The target is a ricin B lectin domain-containing protein from Auriculariales sp. MPI-PUGE-AT-0066, possibly just one domain of it: MLFLFYSAALVLATAVARGASIQCHDRISTGWLNARKNSLNGQEIPLWISDATGKLVTAGDVQNGVFVFPCTSKAIGKPATTISADNKTITVYGQMRPFSGNSCLARNLSDSSVGLAPCQTEDTLAKQQTQFWRISLDWTGGPEAFGVDKVVTFVAPGVYNHLANRQWYESTYKPPSTWYLTFTWSE

The starting design is a 66-residue minibinder: MRRRRYRERLEEVEKEFQTFAKLIKEAISDKGGKMSPEQIKQLFEFVEKYYRKSFRRTYRIFRLLQ

The site on the target includes nonpolar Ile28, Pro70, Ile83, Ile90 and Val92, aromatic Trp139, Phe146 and Trp185, and charged Asp26, Arg27, Glu144 and Glu187. The binder meets it with two helices joined by a loop.

Each candidate carries edits to the template, the best binder so far, and is compared with it. Every structure and every verdict on binding here comes from computation, not experiment.

## Positions 27 and 51

What happens with valine in place of Ala27, in the first helix, and asparagine in place of Tyr51, in the second? The candidate ranks far worse, with no reliable placement on the target. Ala27 sits against the target's Thr81, Thr82 and Ile83, while Tyr51 touches target Trp185 and hydrogen-bonds to the backbone of target Ile28. Valine may crowd its neighbours or asparagine may fall short, but the pair cannot tell us which.

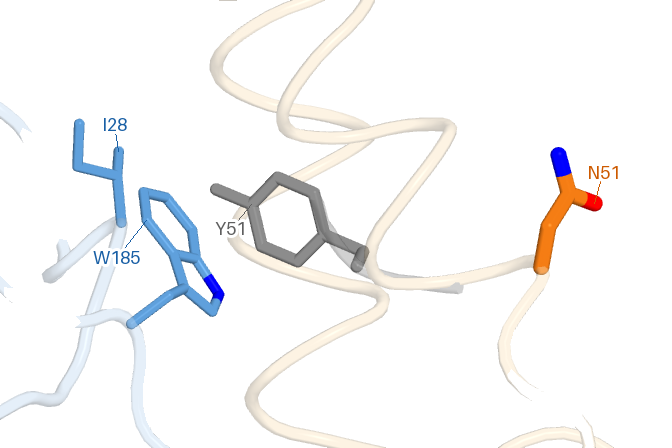
Asparagine in place of Tyr51, overlaid on the template near target Ile28 and Trp185, with the old side chain gray, the new orange and target residues blue. These views use one predicted model apiece and draw its polar contacts as dashes; the description keeps to bonds found in a majority of the models.

## Positions 43 and 54

How about isoleucine in place of Leu43 and leucine in place of Ser54, both in the second helix? This pair ranks better and becomes the template. Ile43 keeps the contacts with target Ile90 and Trp139 and adds Ile83, while Leu54 rests against target Glu187 as serine did. The binder's Phe46 gains target Ala145 and Phe146, though its Tyr51 loses Trp185. A closer nonpolar fit may explain the gain, but neither edit can be credited alone.

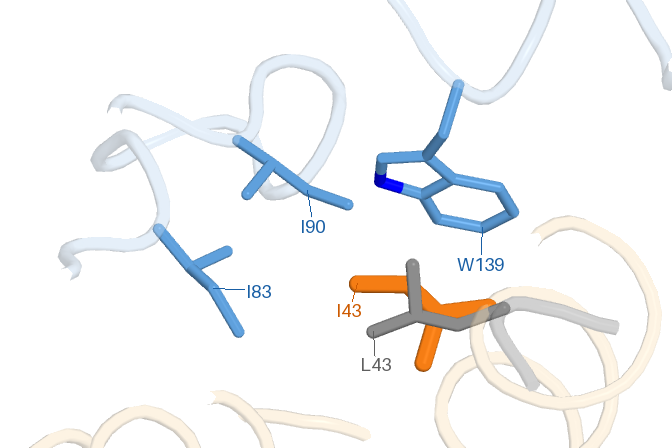
Isoleucine in place of Leu43, with target Ile83, Ile90 and Trp139.

## Positions 23 and 28

What does the first helix make of alanine in place of Leu23 and proline in place of Ile28? The result ranks far worse, and its pose is uncertain. Leu23 lies against target His25, Pro70 and Ala80, while the binder's Ile28 grazes target Ile83. Alanine removes nonpolar bulk and proline tends to break helices, so either could be responsible.

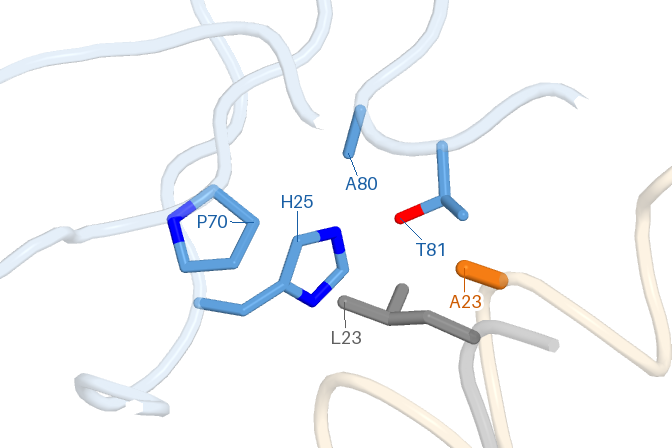
Alanine in place of Leu23, overlaid on the template near target His25, Pro70, Ala80 and Thr81.

## Positions 50 and 52

What follows from phenylalanine in place of Tyr50 and glutamate in place of Arg52, in the second helix? The candidate ranks about the same, so the template stays. The ring still meets target Phe146 and Trp185, but the hydrogen bond to the backbone of target Ser186 goes, apparently at little cost. Position 52 has no lasting contact either way.

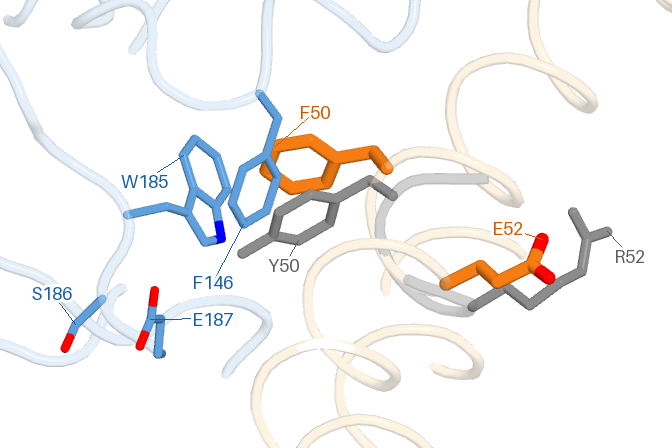
Phenylalanine in place of Tyr50 and glutamate in place of Arg52, with target Phe146, Trp185, Ser186 and Glu187.

## Position 23

And glutamine in place of Leu23, on its own? It ranks far worse, yielding no dependable model of the complex. Glutamine is similar in size but polar, which suggests that the patch formed by target His25, Pro70 and Ala80 prefers a hydrocarbon partner.

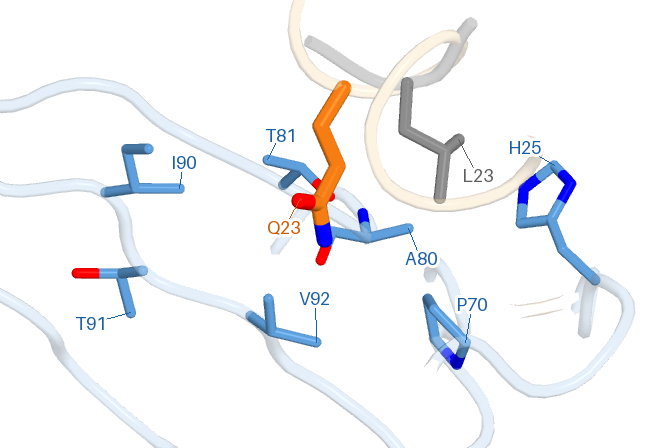
Glutamine in place of Leu23, overlaid on the template near target residues including His25, Pro70 and Ala80.

## Positions 23 and 51

Where do glutamate in place of Leu23 and arginine in place of Tyr51 take us? The design ranks far worse and cannot be placed with confidence. One charge replaces the leucine beside target Pro70, and another replaces the tyrosine bonded to the backbone of target Ile28. Shielding either charge from water could be costly, though their effects are not separated here.

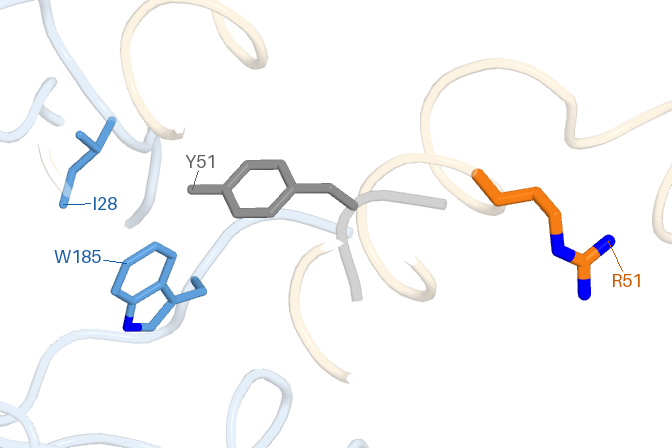
Arginine in place of Tyr51, overlaid on the template near target Ile28 and Trp185.

## Position 47

How does tyrosine in place of Val47 fare in the second helix? This candidate ranks far worse. Valine touches target Phe146, whereas tyrosine leaves no trustworthy pose to inspect. Its much larger side chain probably overfills the space.

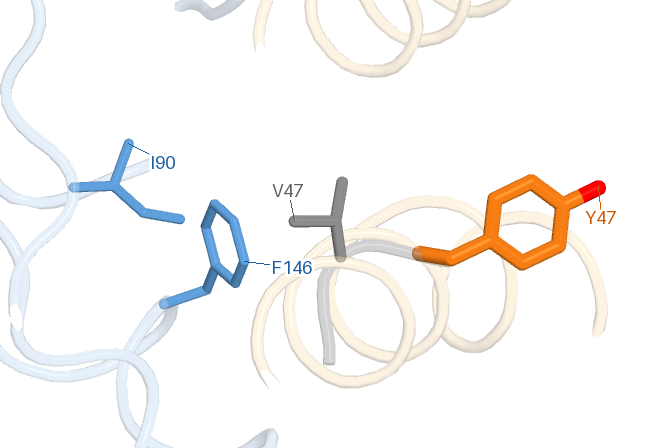
Tyrosine in place of Val47, overlaid on the template near target Ile90 and Phe146.

## Position 51

What would you expect from glutamate in place of Tyr51 alone? The binder ranks far worse, and its position on the target becomes unclear. Tyrosine's hydroxyl can donate a hydrogen bond, while charged glutamate cannot and has no ring. Losing the link to the backbone of target Ile28 is one plausible cause.

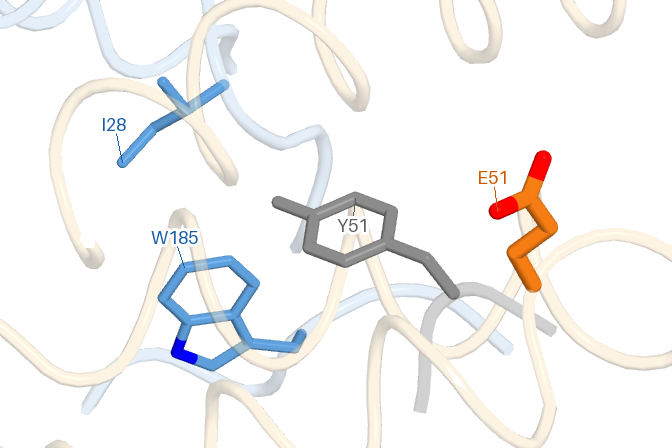
Glutamate in place of Tyr51, overlaid on the template near target Ile28 and Trp185.

## Position 53

What about alanine in place of Lys53, further along the second helix? The ranking hardly moves, and the edit is not kept. Lysine only brushes target Glu187 and alanine makes no persistent contact, so there seems little to lose in this template.

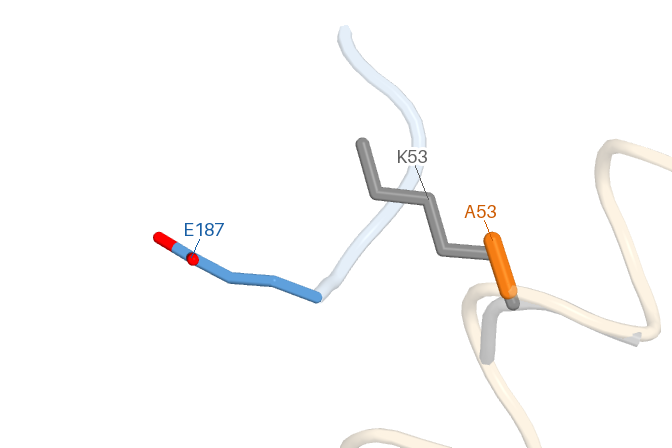
Alanine in place of Lys53, with target Glu187.

## Positions 12 and 16

In the first helix, what comes of tyrosine in place of Glu12 and aspartate in place of Glu16? Together they rank worse. Tyr12 touches target Arg27 but gives up the salt bridge to it, while Asp16 keeps its own bridge and its contact with target Ile28. The binder's Ile43 also loses target Ile83. The missing charge pair is a likely cost, although the shorter aspartate may contribute.

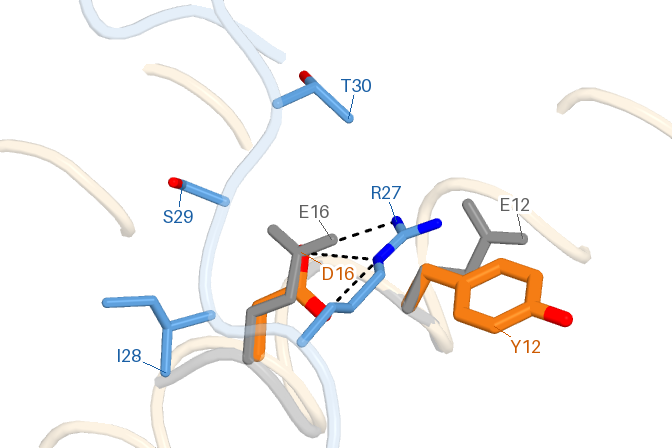
Tyrosine in place of Glu12 and aspartate in place of Glu16, with target Arg27, Ile28, Ser29 and Thr30.

## Position 46

How does the second helix respond to serine in place of Phe46? The candidate ranks about level with the template, which stays. Phenylalanine spans target Leu137, Trp139, Gly142, Pro143, Ala145 and Phe146, while serine retains only Phe146. The binder's Tyr51 regains target Trp185, but its Ile43 loses Ile83 and Ile90. The contacts do not explain why so much lost packing costs so little.

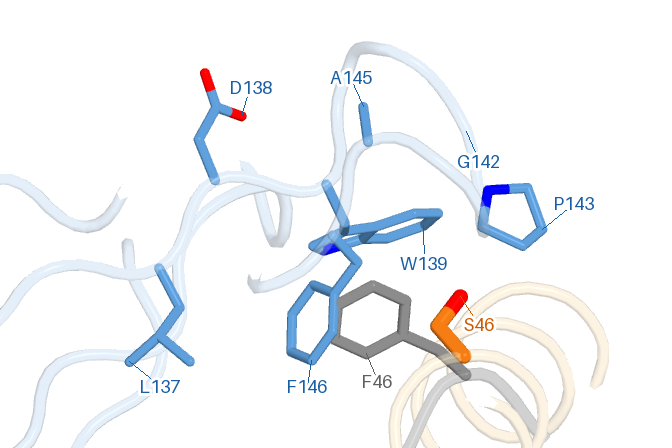
Serine in place of Phe46, with target residues including Leu137, Trp139, Pro143 and Phe146.

## Position 28

What does asparagine in place of the binder's Ile28 do, in the first helix? It ranks far worse, and no convincing pose emerges. Isoleucine's faint contact with target Ile83 does not account for that. Perhaps this nonpolar side chain helps hold the binder's own helices together.

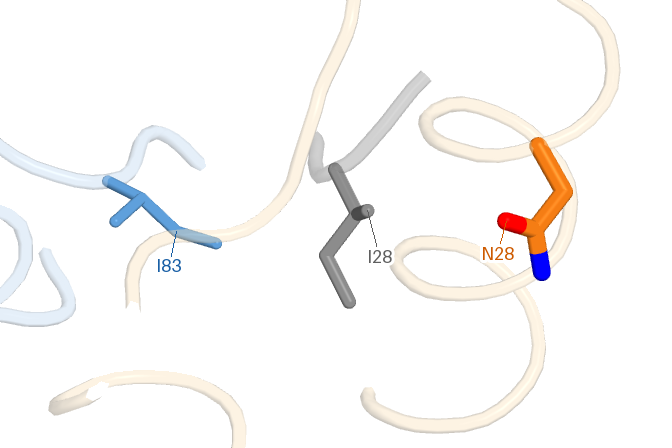
Asparagine in place of Ile28, overlaid on the template near target Ile83.

## Position 50

What would you predict for glycine in place of Tyr50? The design ranks better and is the new template. Glycine scarcely reaches target Phe146 and Trp185, and the hydrogen bond to target Ser186 is lost. However, the binder's Arg9 now touches target Thr30 and hydrogen-bonds to the backbone of target Ser186 and Glu187. Since the phenylalanine candidate changes little, removing the ring may be what lets this end of the target settle against Arg9.

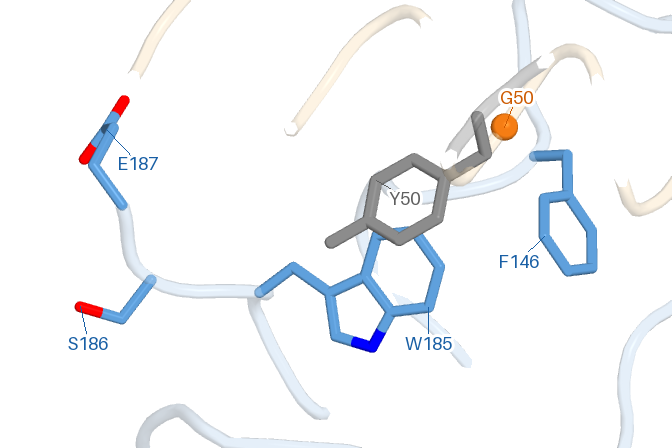
Glycine in place of Tyr50, with target Phe146, Trp185, Ser186 and Glu187.

## Positions 23 and 51 revisited

How do phenylalanine in place of Leu23 and leucine in place of Tyr51 compare? They rank far worse, with no secure placement. In the template, Leu23 meets target His25 and Pro70, while Tyr51 lies against target Phe146 and Trp185 and bonds to the backbone of target Ile28. Phenylalanine may be too bulky, or the lost hydroxyl may matter. Nonpolar character alone appears insufficient.

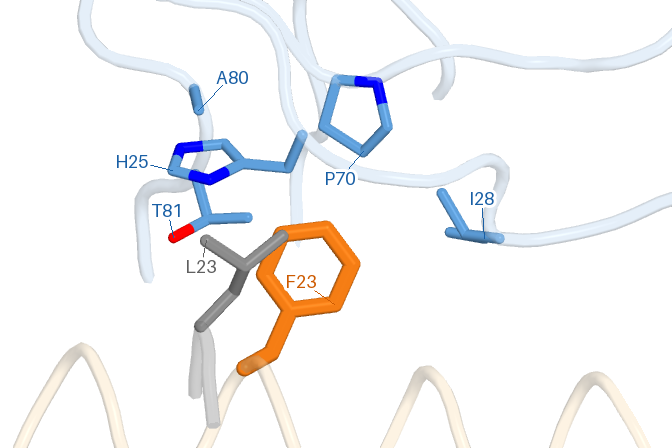
Phenylalanine in place of Leu23, with target His25, Ile28, Pro70, Ala80 and Thr81.

## Position 34

What about arginine in place of Lys34, in the loop? It ranks about the same and is not carried forward. Lysine has no regular partner, whereas Arg34 makes a backbone hydrogen bond with target Asn87. Meanwhile the binder's Arg9 loses target Thr30. These changes may cancel, or both may be minor.

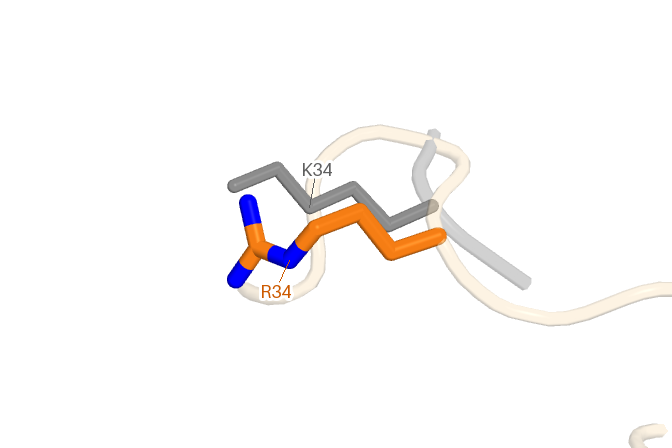
Arginine in place of Lys34, with no target residue near enough to draw.

## What the target wants

The best design ranks better than the start and has a confidently predicted interface. It carries isoleucine in place of Leu43, glycine in place of Tyr50 and leucine in place of Ser54: MRRRRYRERLEEVEKEFQTFAKLIKEAISDKGGKMSPEQIKQIFEFVEKGYRKLFRRTYRIFRLLQ

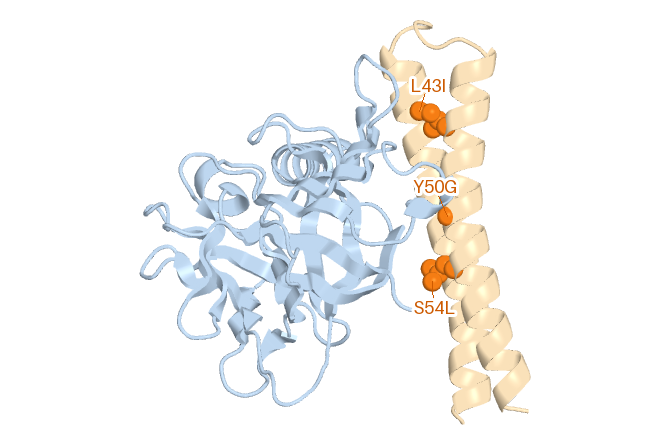
The final complex, with the target pale blue, the binder pale orange and side chains that differ from the start as orange spheres.

In the binder's first helix, the predictions favor glutamates at 12 and 16 facing target Arg27, leucine at 23 against target His25 and Pro70, and nonpolar isoleucine at 28. The binder's Phe20 covers target Ile28, Ile90 and Val92, though no edit tests it.

In the second helix, they favor compact valine at 47 beside target Phe146, and tyrosine at 51 to reach the backbone of target Ile28. Glycine is preferred to a ring at 50. Ile43 and Leu54 are favored as a pair, ending up against target Ile83 and Trp185 respectively. Positions 34, 46, 52 and 53 tolerate the edits tried.

The predictions argue against polar replacements at 23 or 28, a large ring at 47 and glutamate at 51. Every candidate that gives up the binder's Leu23, Ile28 or Tyr51 ranks far worse.